A minibinder against a lipocalin-like protein from Bacteroidota

The starting design is a 78-residue minibinder, modelled with its first helix and fourth strand lying against a lipocalin-like domain-containing protein from Bacteroidota. Every structure and outcome described here is a computed prediction, not an experimental measurement.

Target sequence: MKLIQIFLILFMSKSGFGQDKYVGIYKDRFSESIELKIDSTFLHKTRFDLSSSWTMGKWKVKNDTIFLKTQLVMDTLVLGKSGPKQLKDSLVLSPDKFANRIEFSDYAISTISSGGQNRTKPPLKLYWKKNKLYRINRNGTLDLRKVKAIRNDKKYRTYFLKEIE

Starting binder sequence: EAREQLLEVIELLIEALAEELGEVRILEIRPPEDFDPSKPPAPYEFRARTAGGYDVEALIFVDPEGRFNVFLSFERAD

The two are predicted to dock like this:
Amino acid sequence: MKLIQIFLILFMSKSGFGQDKYVGIYKDRFSESIELKIDSTFLHKTRFDLSSSWTMGKWKVKNDTIFLKTQLVMDTLVLGKSGPKQLKDSLVLSPDKFANRIEFSDYAISTISSGGQNRTKPPLKLYWKKNKLYRINRNGTLDLRKVKAIRNDKKYRTYFLKEIE
Amino acid sequence: EAREQLLEVIELLIEALAEELGEVRILEIRPPEDFDPSKPPAPYEFRARTAGGYDVEALIFVDPEGRFNVFLSFERAD
């Protein structure tokens, strides 16, 4: 009994090490990041000027190629019984990373100041090598070009580099 | 281009709707009638029926950078 339990624990730890090498936060030089989490979820963020966006979903790996599948997180707006729209429920993109059920009146008040949130679609797949995530061109080759940064004349590779803890 | 970006957003929307309202059958996708580069892009209109018995109408906003937003309403069909 205890021998079997010890063997299963060691086996699970060994499998965790195989997935752990991909887990982490990867950032490029252009204000974009991808976090790969141990629970097989990802968080993709971009920031440009005064705006930012994020998307999330599931990731999996095959032959060092990371595949990202976006999942939309949507809030349910309930209209209540007041007004002409009380018979219709609505779905909007959630500002939170989890779905909420909120009154349309609360949503209307919050959108007066914000106007909702746009989403950016992350890369569908990336190639992992030596703690980097390389972008993949449409023809299937790795994107190895260097691109000028906005704030200086230096050129940088477009890959995402894993952050050190 | 814009058409490819729209189709990608529609696929995501269909997947999200299917989890909540049942398998989606698309009835109509209408582009904005007028294109005016001096104004914000008008949304695409999307209509569908789900296996759960819902009629779905959505507004899909896509900007030139490929960022998107969605506003969607649904109600039980007759």

Along the binder's strand 4, F68, L72 and F74 make backbone hydrogen bonds with target R119, L91 and D89, respectively. On helix 1, binder L12 rests against target T70, L72 and K121, while binder E4 and E15 form salt bridges with target R138 and K69. Both chains have an L72, so watch which is meant. Mutations always refer to the binder, and each candidate is compared with the reference, the best design so far.

We begin with L13M+F68V. L13, on helix 1, grazes target L72 and M74, while F68 lies against target L72, L93 and R119. This candidate is predicted to stick to the target far worse than the reference, and no reliable pose emerges. Valine probably cannot fill the ring's space, though the effects of the two mutations cannot be separated.

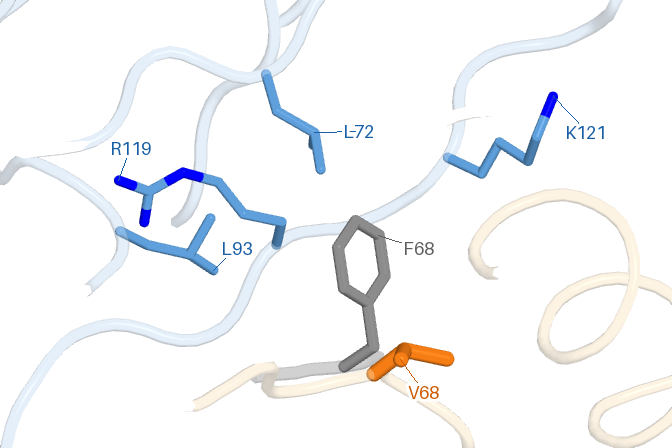
F68V on the reference pose near target L72, L93, R119 and K121, with the old side chain gray, the new one orange and target residues blue. The close-ups each come from a single predicted structure, whose polar contacts are dashed; the text counts only contacts that most of the models share.

F71Q replaces a strand 4 ring that touches target L77, S90 and V92. In a word, the prediction is worse. The model cannot place this binder with confidence, so there are no new contacts to explain the result.

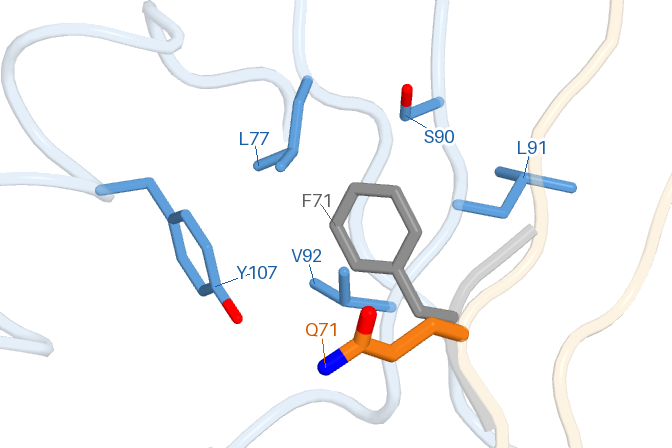
F71Q on the reference pose near target L77, S90 and V92.

In E57K+L72V, E57 on strand 3 starts out in a salt bridge with target K88, and binder L72 leans on target L91. This variant is predicted to be a far stronger binder and becomes the reference. K57 has no steady partner. V72 keeps both the backbone bond and the packing with L91 and adds a backbone hydrogen bond to target S90, while binder A16 now meets target L72. Valine favors strands and may seat this one better, but neither mutation can take the credit alone.

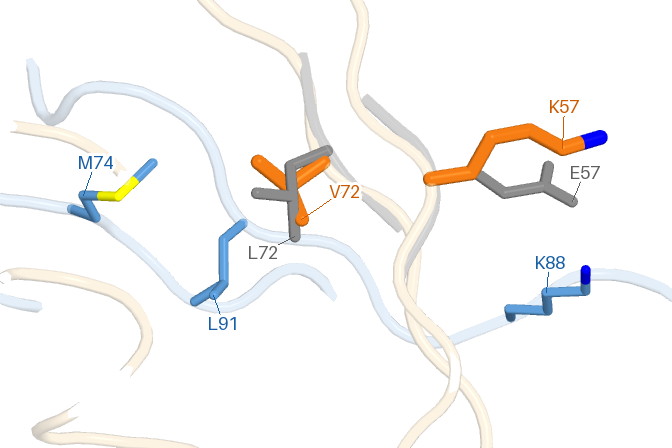
L72V+E57K with target M74, K88 and L91.

V9R alters a helix 1 residue that only brushes target K121. The mutant looks like a large predicted step backward, with no dependable pose. A long, positive arginine may crowd its neighbors or repel that lysine.

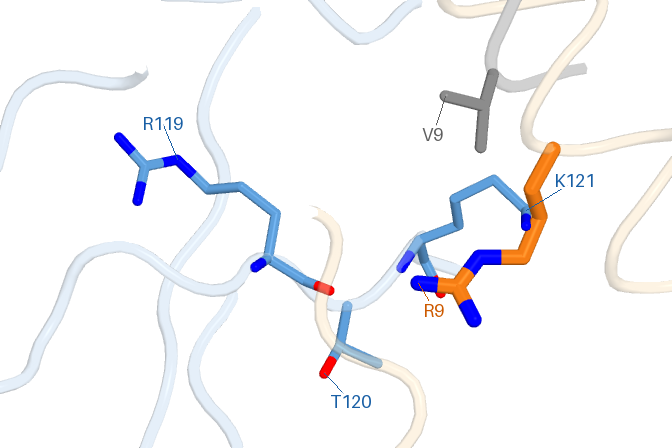
V9R on the reference pose near target R119, T120 and K121.

N69A removes a strand 4 amide that hydrogen-bonds to target N118. Predicted binding drops. A69 only skims target L93, Q117 and N118, and binder F71 trades target S90 and V92 for Q117. The asparagine's polar contact likely helps hold this stretch in place.

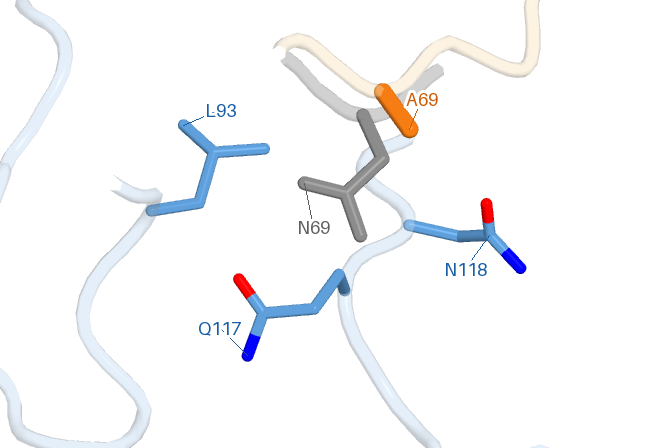
N69A with target L93, Q117 and N118.

L12Q changes the helix 1 leucine resting on target T70 and L72. This binder is expected to hold the target less well than the reference. Q12 touches the same residues and binder L13 gains target L72, but binder F68 loses target K121. Keeping a contact need not preserve its quality: a polar amide probably suits this greasy spot less than leucine does.

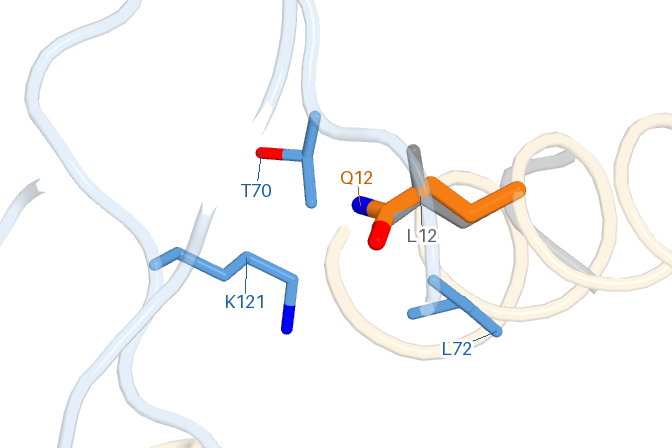
L12Q with target T70, L72 and K121.

V70L enlarges a strand 4 side chain that sits against target L93. The computed verdict is worse. L70 keeps L93 and also reaches target M74, so the contacts alone do not explain the decline. Valine's compact, strand-friendly shape may simply fit better.

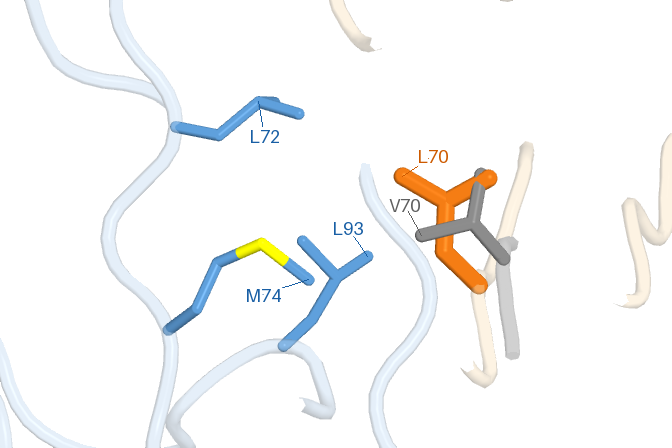
V70L with target L72, M74 and L93.

F68L swaps out the ring that now lies among target L72, L93, R119 and K121. It is predicted to be a much weaker binder, and the model finds no convincing pose. With only one mutation here, we can infer that being hydrophobic is not enough at 68. A flat ring may be needed against the target's leucines and the long stems of its arginine and lysine.

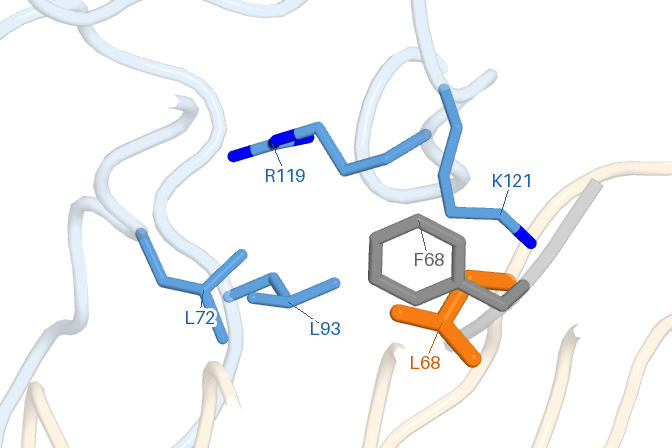
F68L on the reference pose near target L72, L93, R119 and K121.

F71K puts lysine in place of the ring touching target S90, V92 and F104. The mutant looks like an improvement in the model and becomes the reference. K71 only grazes target L91, so the contacts do not account for the gain. Glutamine fared worse here, on an earlier background, so we cannot conclude that any polar residue will do.

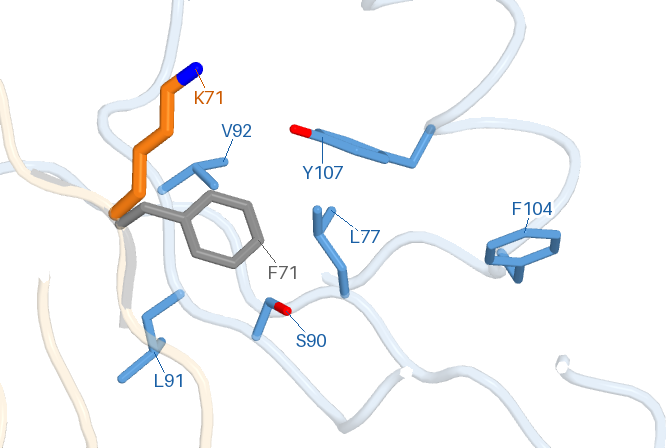
F71K with target S90, L91, V92 and F104.

R67K changes a strand 4 arginine in light contact with target S51, N118, R119 and T120. Modelled binding falls sharply, and no trustworthy pose remains. The charge is unchanged, so arginine's reach or its broad, flat tip may matter, though such faint contacts are a thin explanation.

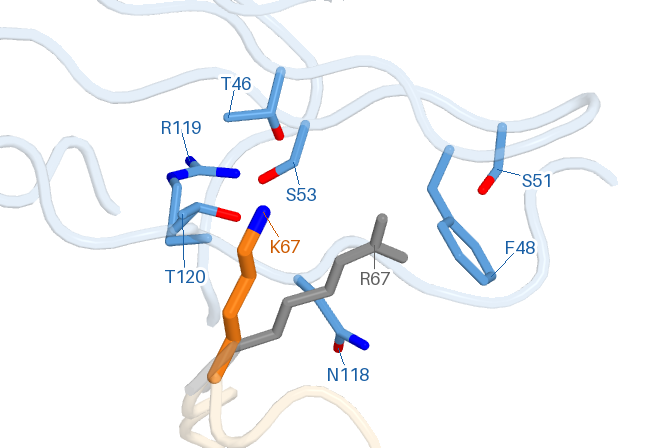
R67K on the reference pose near target S51, N118, R119 and T120.

F74R replaces the strand 4 ring that covers target D89, S90 and L91 and whose backbone bonds to D89. This binder is predicted to stick far less well, with no settled pose. An arginine near an aspartate might seem attractive, but the ring's packing probably does more to secure this end of the strand.

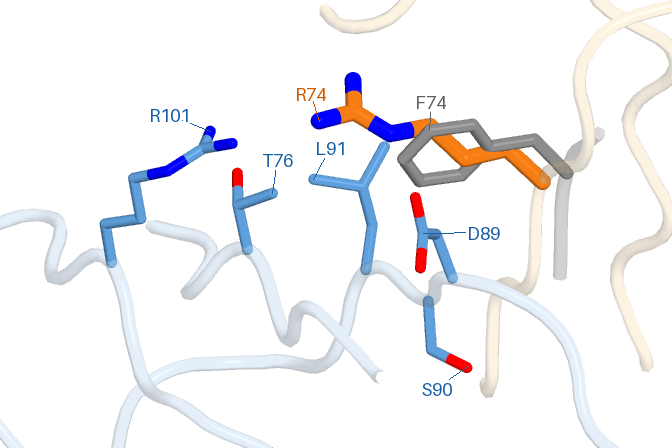
F74R on the reference pose near target D89, S90 and L91.

L12R+F74R changes both the leucine on target T70 and L72 and the ring on target D89, S90 and L91. The prediction, in short, is far worse, again without a credible pose. F74R alone already has that effect, so we learn little about L12R.

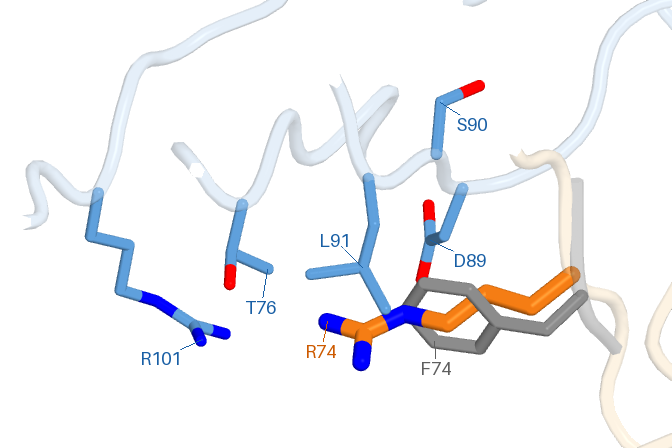
F74R from L12R+F74R on the reference pose near target D89, S90 and L91.

F68W+V72N enlarges the ring beside target L72, R119 and K121 and makes the valine on target L91 polar. The variant is computed to be a much weaker binder, and its placement is uncertain. Tryptophan may be too bulky, or asparagine may suit the strand and its leucine neighbor poorly.

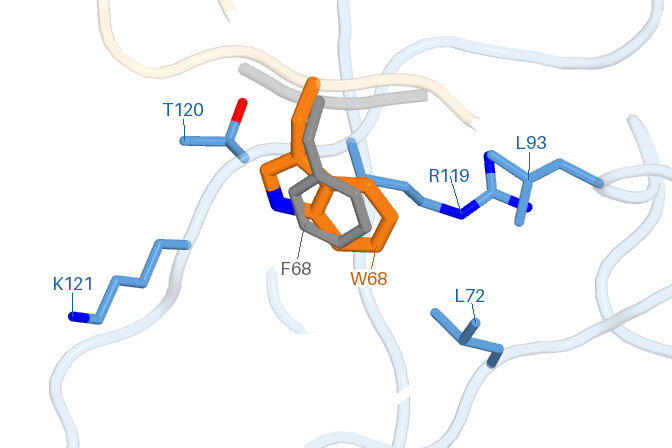
F68W with target L72, L93, R119 and K121.

V72L+F74R restores the original leucine beside target L91 and replaces the ring over target D89, S90 and L91. It looks like a large step backward in the prediction and yields no reliable pose. F74R is again sufficient to explain this, leaving the leucine's effect unknown.

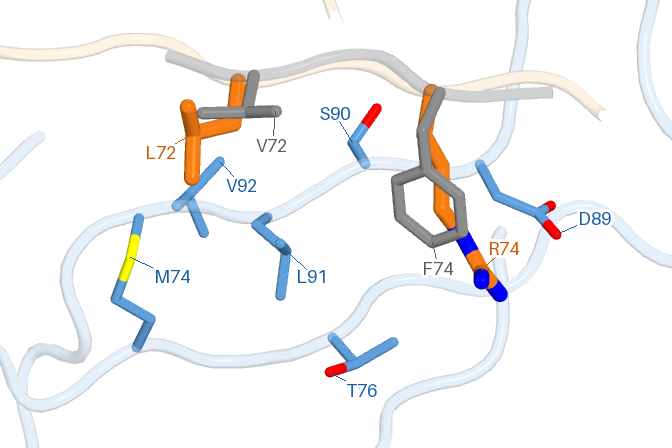
F74R+V72L on the reference pose near target M74, D89, S90 and L91.

E20R+V72A pairs a charge reversal on helix 1, where E20 skims target T76, L91 and R101, with a trimming of the valine on target L91. Predicted binding rises, and this becomes the reference. A72 keeps the backbone bond to L91 but gives up the packing, while R20 now lies against L91. Arginine's long stem may take over the valine's job, though the mutations are tested only together.

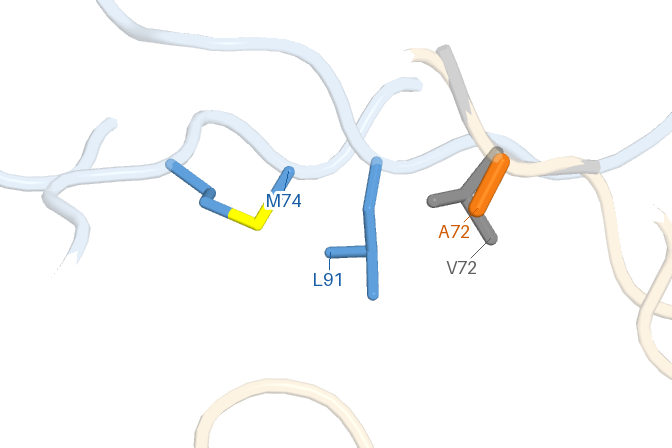
V72A with target M74 and L91.

N69W+F74V changes the asparagine that touches target L93 and hydrogen-bonds to target N118, along with the ring on target D89, S90 and L91. This binder is expected to hold the target far worse, and it has no convincing pose. Losing either the amide or the ring could be responsible, as both positions have already proved sensitive.

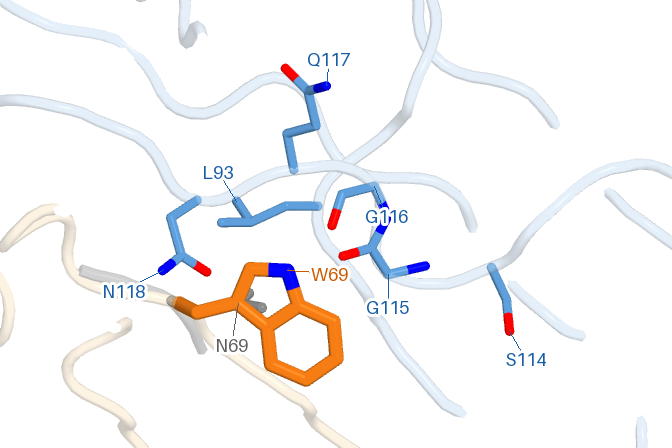
N69W on the reference pose near target L93, Q117 and N118.

The best design overall is the reference reached with E20R+V72A. Relative to the start it carries E20R+E57K+F71K+L72A, is predicted to bind far better, and has a confidently modelled interface.

Final binder sequence: EAREQLLEVIELLIEALAERLGEVRILEIRPPEDFDPSKPPAPYEFRARTAGGYDVKALIFVDPEGRFNVKASFERAD

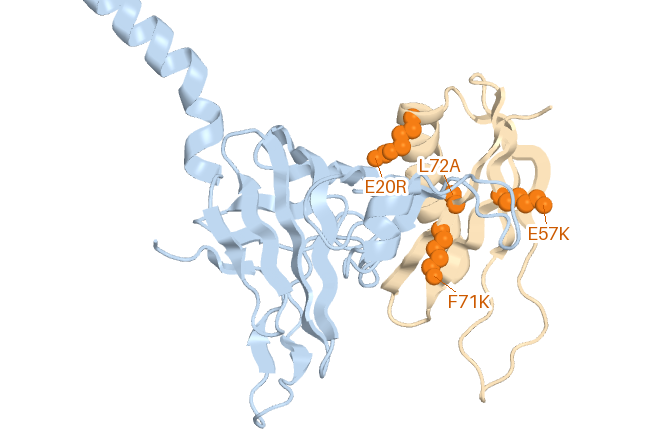
The final complex, with the target pale blue, the binder pale orange and side chains that differ from the start as orange spheres.

The predictions favor a binder whose strand 4 makes backbone bonds from positions 68, 72 and 74 to target R119, L91 and D89, with phenylalanine at both 68 and 74. They also favor arginine at 67, asparagine at 69 to reach target N118, and valine at 70 against target L93. Position 72 can be as small as alanine, at least with R20 covering target L91. At 71, lysine is preferred for reasons that remain unclear.

On helix 1, the predictions favor leucine at 12 against target T70 and L72. Binder E4, E15 and E75 form modelled salt bridges with target R138, K69 and K88, but they are untested, and the original bridge from E57 appears dispensable. The changes to avoid are replacing the ring at 68 or 74, putting arginine at 9 or glutamine at 12 or 71, and trimming N69. Even the mild-looking R67K and V70L carry a predicted cost.